# Side-chain swaps in a minibinder against PorC

The target is pyruvate synthase subunit PorC from Spirochaetota.

Target sequence: MIEKTVFYGFGGQGIISLGQIWAYCGMKEGLQVSFFPFYGAEKRGGIARANCIISSTDIASPNITCASSVVVMNQDSLAPAASVCASGGLLMVNSSLVADSEIKAVCDTEKKTSGNIFKIVAIPATEMAAKLGNAKIANMVMLGAAARYTGALILDSVQTILESFFPPSKHAFIPLNVEAIRAGVSLGHL

Starting binder: MSDRELIEKNFQVNVKYMLKEGLVTEEQVKEIKKKYEEMKKSTKPDDAPALFLKVIRYLQEVAGY

Predicted starting complex, target first:
């Protein structure tokens, strides 16, 4: 099994934390992992990217030119995310911040220029997080969605991992983050 | 394989990539490896998540991210 996932969004949307937690969940599930963050996207309006590879075999490079799955947190990330997604790959888009017309336009462009066709999942992650009490945990909704739609991870250790990743002063927020993850895991079919 | 062994493999893969991409020099790799050994010694043996975060944060700073 190998899953190559790219996470795209603004730095303030917790993209790097999302990728770190995803990678560490893979370690706890007995898989090999590679994680590499990128901030060279300042030229793209402050876009952050994280590469995460989960594999049953050795990983030779953190580089991803053709991702199996991509998480997109905002509209500015949509075009670069689509350009790295493999044909037949999964594009999970935060539809709270990305209009359906923009998703269609990017998909049409990629089909015309590269012949690529994607599996699209629109997730209203910011709205879902806001209904739980904090819009800033939309990244945790998308973590759950990534597990749901890739099938790469179960996330059965995620609460313990959050306890290790969050400073003690933020431990009171862990139950809410776990609820956000569970909401993402419980999403319907494609 | 233990969590620490997996963290070390991730570190090695990332440093090799950073060198290949010109994000760091060979001289910098020597310092990076020294710093990694210091992080291992300063982190509790049973706290692999803390080591992972230290390593990733350090590599981000070195690469200019």
């Amino acid at each position: 099994m190998i899953e190559k996932t790219v996470f795209y969004g603004f730095g303030g949307q917790g993209i790097i934390s999302l990728g770190q937690i995803w990678a560490y969940c893979g370690m706890k599930e007995g898989l090999q992992v590679s994680f590499f963050p990128f901030y060279g996207a300042e030229k793209r309006g402050g876009i952050a990217r994280a590469n995460c590879i989960i594999s049953s075999t050795d990983i030779a490079s953190p580089n991803i030119t053709c991702a199996s799955s991509v998480v997109v947190m905002n509209q500015d990330s949509l075009a670069p995310a689509a350009s790295v997604c493999a044909s037949g790959g999964l594009l999970m888009v935060n539809s709270s911040l990305v209009a359906d017309s923009e998703i269609k336009a990017v998909c049409d462009t990629e089909k015309k220029t590269s012949g690529n066709i994607f599996k699209i999942v629109a997730i209203p992650a910011t709205e879902m997080a806001a209904k739980l009490g904090n819009a800033k945990i939309a990244n945790m909704v998308m973590l759950g969605a990534a597990a749901r739609y890739t099938g790469a991870l179960i996330l059965d250790s995620v609460q313990t991992i959050l306890e290790s990743f969050f400073p003690p002063s933020k431990h009171a927020f862990i139950p809410l983050n776990v609820e956000a993850i569970r909401a993402g895991v419980s999403l319907g079919h494609l | 394989m233990s969590d620490r062994e997996l963290i070390e493999k991730n570190f090695q893969v990332n440093v090799k990539y950073m060198l290949k991409e010109g994000l760091v020099t060979e001289e910098q790799v020597k310092e990076i490896k020294k710093k990694y050994e210091e992080m291992k010694k300063s982190t509790k043996p049973d706290d692999a998540p803390a080591l992972f975060l230290k390593v990733i944060r350090y590599l981000q700073e070195v690469a200019g991210y």

All structures and binding effects described here are computed predictions, not measurements.

## I7T

The first trial swaps binder I7, which rests against target M27, for threonine. The variant scores below the parent, the leading design at each step. T7 only grazes M27, and binder F52 loses target Q20. A smaller, more polar side chain probably makes a poor partner for methionine.

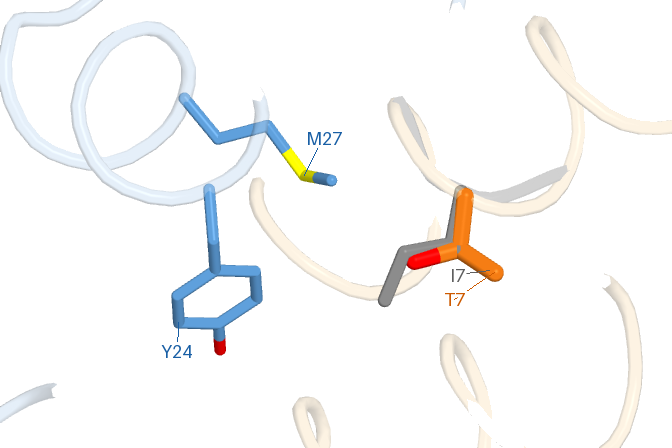
I7T beside target Y24 and M27, with the old side chain gray, the new one orange and target residues blue. Only one of the repeated predictions is pictured each time, with dashes for its possible hydrogen bonds; the text goes by what most predictions agree on, which may be fewer bonds.

## L6Y/K9R/A48E

Binder L6 contacts target M27 and Q32, K9 forms a salt bridge with target D58, and A48 brushes target Y24. The triple swap is a poorer predicted binder. Y6 adds target L31, R9 keeps the bridge and hydrogen-bonds to Q32, and E48 remains marginal, while binder V13 loses target P62. These contacts do not single out a cause.

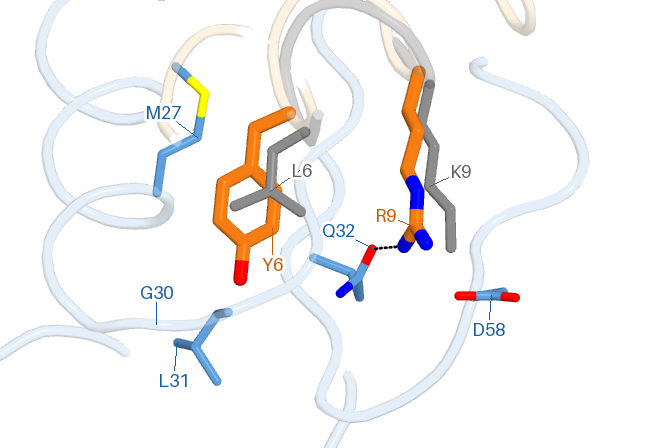
L6Y and K9R with target M27, L31, Q32 and D58.

## K9Q/P49Q/Y65W

This trial alters binder K9, paired with target D58; P49, against target Y24, S164 and F165; and Y65, against target F36, F38 and Y39. Predicted affinity is far lower, and the complex cannot be modelled reliably. Lost charge, polarity in a hydrophobic patch or a bulkier ring could each contribute.

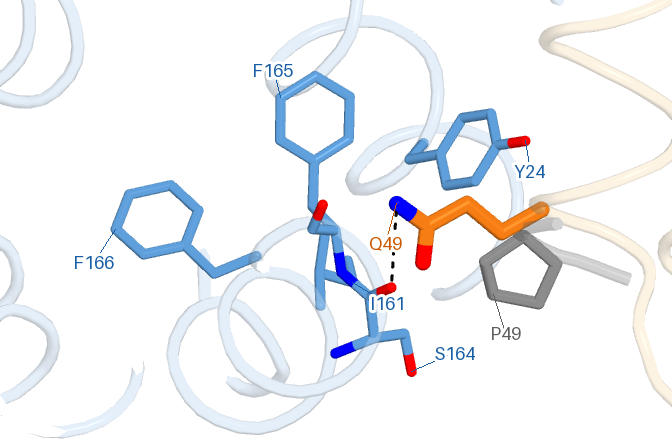
P49Q with target Y24, I161, S164 and F165.

## N14S/P49L

Binder N14 hydrogen-bonds to the backbone of target F35 and touches F36, while P49 lies on target Y24, S164 and F165. The pair is predicted to be advantageous and becomes the parent. S14 retains only the F36 contact. L49 reaches target I161, and its backbone hydrogen-bonds to Y24. Replacing proline frees a backbone NH, a plausible source of the gain, although neither swap is tested alone.

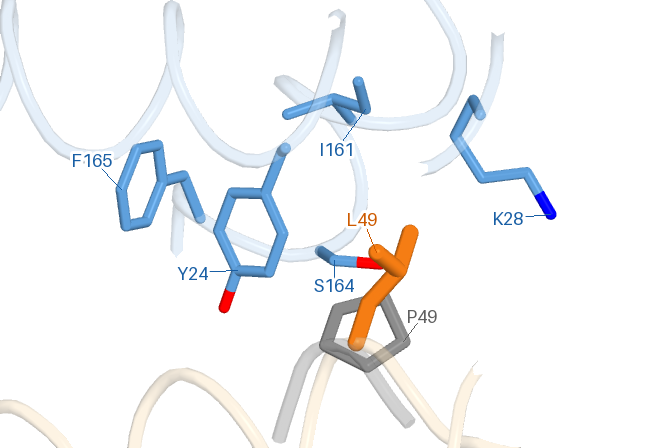
P49L with target Y24, I161, S164 and F165.

## V13P

Binder V13, in the first helix, sits against target S61. With proline there, the design scores far below the parent. No dependable pose emerges, probably because proline disrupts the helix that carries much of the interface.

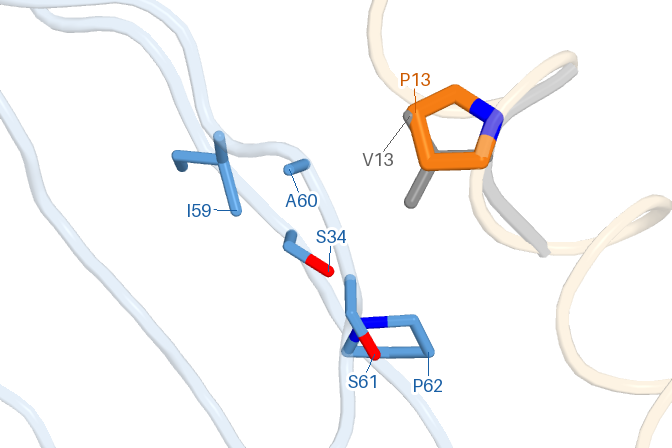
V13P near target S34, S61 and P62.

## K9E

This swap reverses the charge of binder K9, the salt-bridge partner of target D58. It is predicted to be severely damaging, and the binder's placement becomes uncertain. Glutamate would face another carboxylate, so repulsion likely replaces attraction.

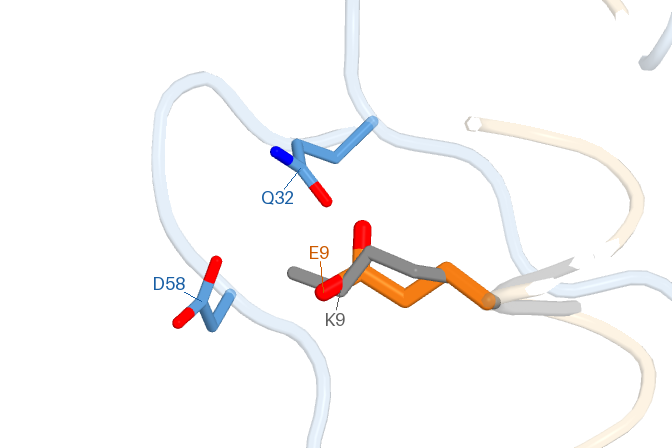
K9E with target Q32 and D58.

## I56L

Binder I56, in the third helix, contacts target F35. Its isomer leucine gives a poorer predicted binder. L56 keeps F35 and adds target Q20, including a backbone hydrogen bond. Further along, binder Q60 trades target P37 for I16, A63 gains target F36 and P37, and Y65 loses F36 and F38. The altered branching may shift the binder's C-terminal end, costing more than the new contacts return.

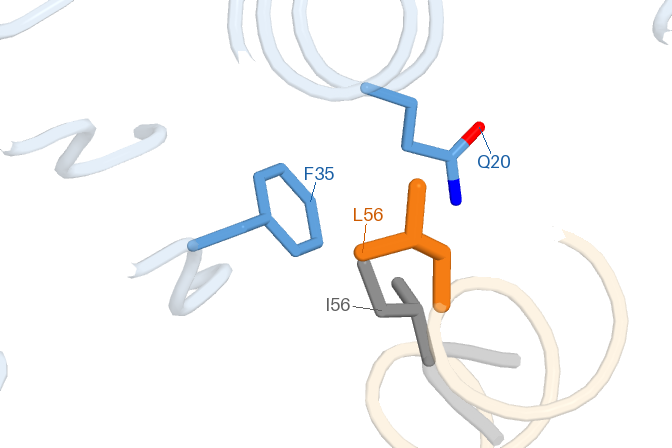
I56L with target Q20 and F35.

## D3E

Binder D3 forms a salt bridge with target K28. Lengthened to glutamate, it scores above the parent, and the swap is carried forward. E3 keeps the bridge, lies against K28 and hydrogen-bonds to target Y24. The extra methylene seems to bring both partners within comfortable reach.

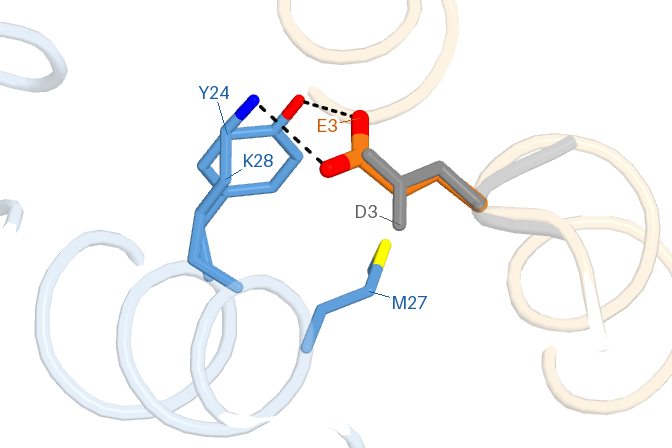
D3E with target Y24, M27 and K28.

## N10K

Binder N10 hydrogen-bonds to the backbone of target F35, in a strand. With lysine in its place, predicted affinity is far lower and no trustworthy complex is obtained. A long, positive side chain that cannot accept a hydrogen bond probably fits badly against this backbone.

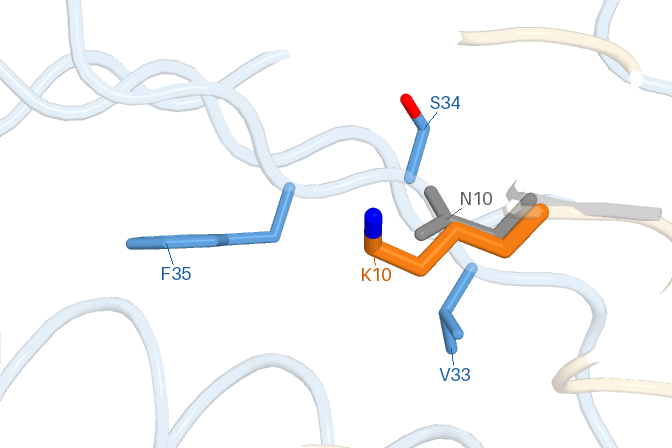
N10K beside target V33, S34 and F35.

## L49Y

Binder L49 contacts target Y24, S164 and F165 in the parent's model, with its backbone bonded to Y24. Tyrosine is predicted to be tolerated without a clear gain, so leucine stays. Y49 preserves these interactions and touches target I161, while binder Q60 gains a hydrogen bond to target Y39. The patch appears to accept aliphatic and aromatic groups alike.

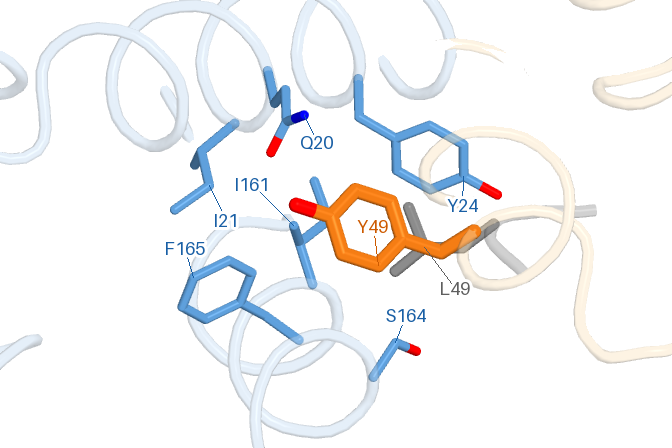
L49Y with target Y24, I161, S164 and F165.

## N10D

Binder N10, still bonded to the target F35 backbone, is now swapped for aspartate. The result is a better predicted binder and the new parent. D10 keeps the bond and also contacts target S34. A carboxylate of nearly the same size may accept a backbone hydrogen bond more strongly than the amide, which would also fit the result with lysine.

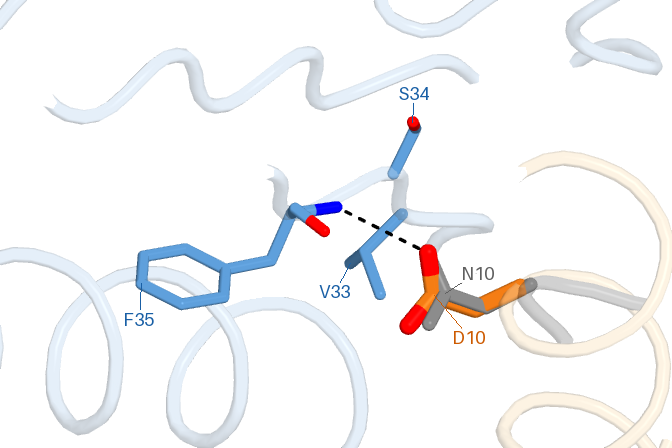
N10D beside target V33, S34 and F35.

## I7V/L23M/M39L

Binder I7 contacts target M27, loop residue L23 only skims target F36, and M39 in the second helix has no consistent target partner. Together the swaps raise predicted affinity, and all are kept. V7 holds M27, M23 settles against F36, and L39 remains outside the interface. Better coverage of F36 is a possible reason, but the credit cannot be divided. Valine's fit does suggest that threonine, of similar size, suffered from its polarity.

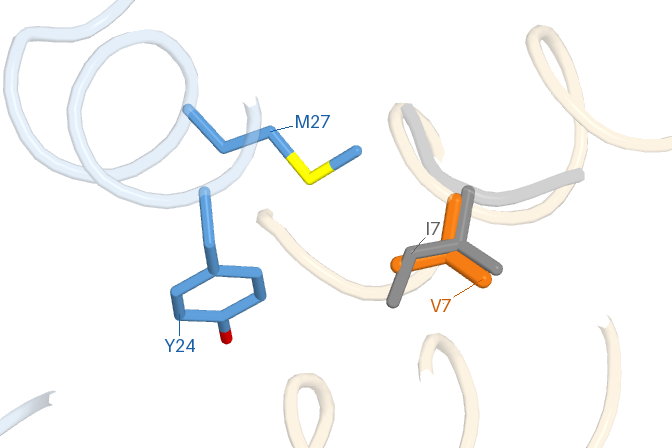
I7V with target Y24 and M27.

## S2T/Q60M

Binder S2 makes no lasting contact with the target, whereas Q60 touches target Y39. The double swap scores level with the parent and is not adopted. T2 remains unengaged, and M60 adds target P37 to Y39 without evident benefit.

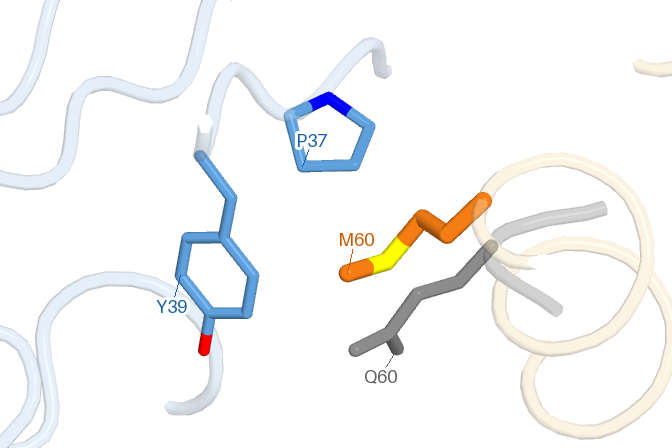
Q60M with target P37 and Y39.

## Y17L

Binder Y17 spans target F36, P62 and N63. Leucine here is predicted to be highly damaging. L17 retains F36 and P62 but misses N63. Elsewhere, binder K9 loses its hydrogen bond to target Q32, V13 loses target S61, and F52 loses target Q20. The long aromatic side chain may therefore help seat the whole binder.

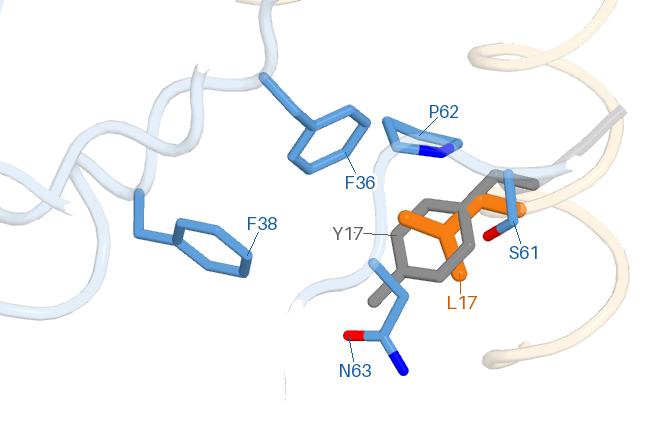
Y17L with target F36, P62 and N63.

## E3K

Binder E3 hydrogen-bonds to target Y24 and pairs with K28. With lysine instead, predicted affinity is lower. K3 still lies against K28, but both polar interactions disappear, and the neighbouring positive charges probably repel.

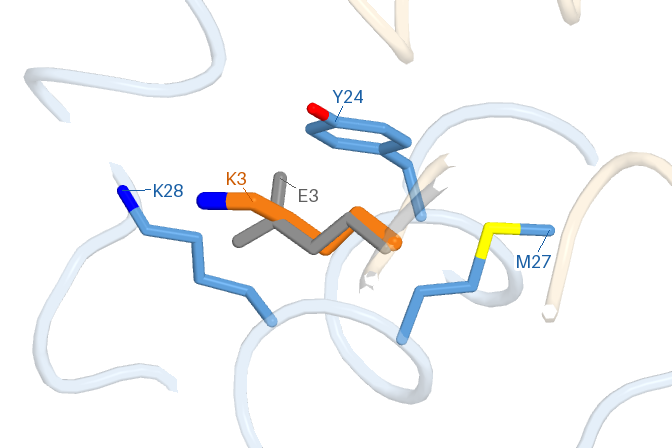
E3K with target Y24, M27 and K28.

## Q60M

Binder Q60, against target Y39, is swapped for methionine on its own. Predicted affinity is essentially unchanged, and the parent stands. M60 contacts target P37 instead of Y39, and binder Y17 gains target F38. This position seems largely indifferent to the choice between these similarly long side chains.

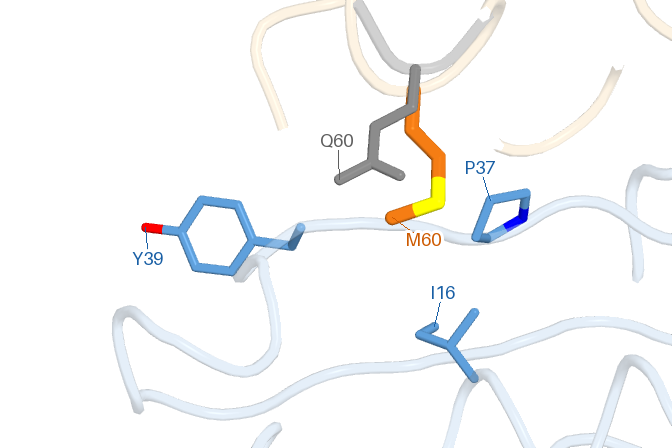
Q60M with target I16, P37 and Y39.

## The resulting design

The best design carries D3E/I7V/N10D/N14S/L23M/M39L/P49L. It is a far better predicted binder than the start, and its interface is modelled with confidence.

Final binder: MSERELVEKDFQVSVKYMLKEGMVTEEQVKEIKKKYEELKKSTKPDDALALFLKVIRYLQEVAGY

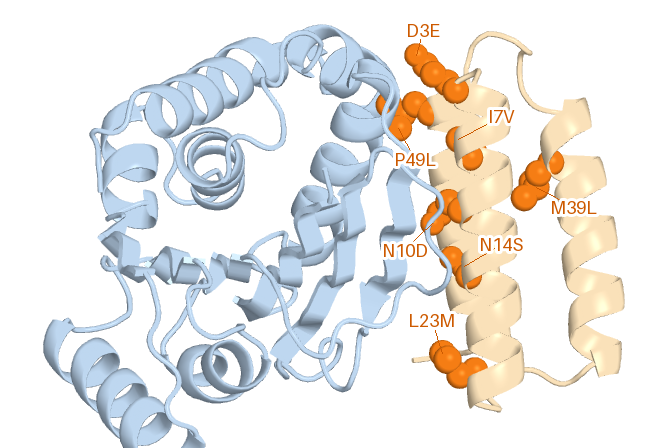
The final complex, with the target pale blue, the binder pale orange and side chains that differ from the start as orange spheres.

## What PorC wants from a binder

Along the binder's first helix, the predictions favor well-matched polar groups: glutamate at position 3 for target Y24 and K28, a positive charge at 9 for target D58, and aspartate at 10 for the target F35 backbone. They also favor a nonpolar residue at 7 against target M27, and tyrosine at 17 across target F36, P62 and N63. In the final model, binder S14, M18 and M23 also surround target F36.

On the third helix, leucine or tyrosine at binder position 49 suits the patch formed by target Y24, I161, S164 and F165, while isoleucine is preferred to leucine at 56 against target F35. Binder F52 and L53 contribute neighbouring contacts but are never varied, and position 60 accepts glutamine or methionine.

The predictions argue against lysine at binder positions 3 and 10, glutamate at 9, threonine at 7, proline at 13 and leucine at 17. Added contacts alone do not ensure higher predicted affinity, particularly when others are displaced.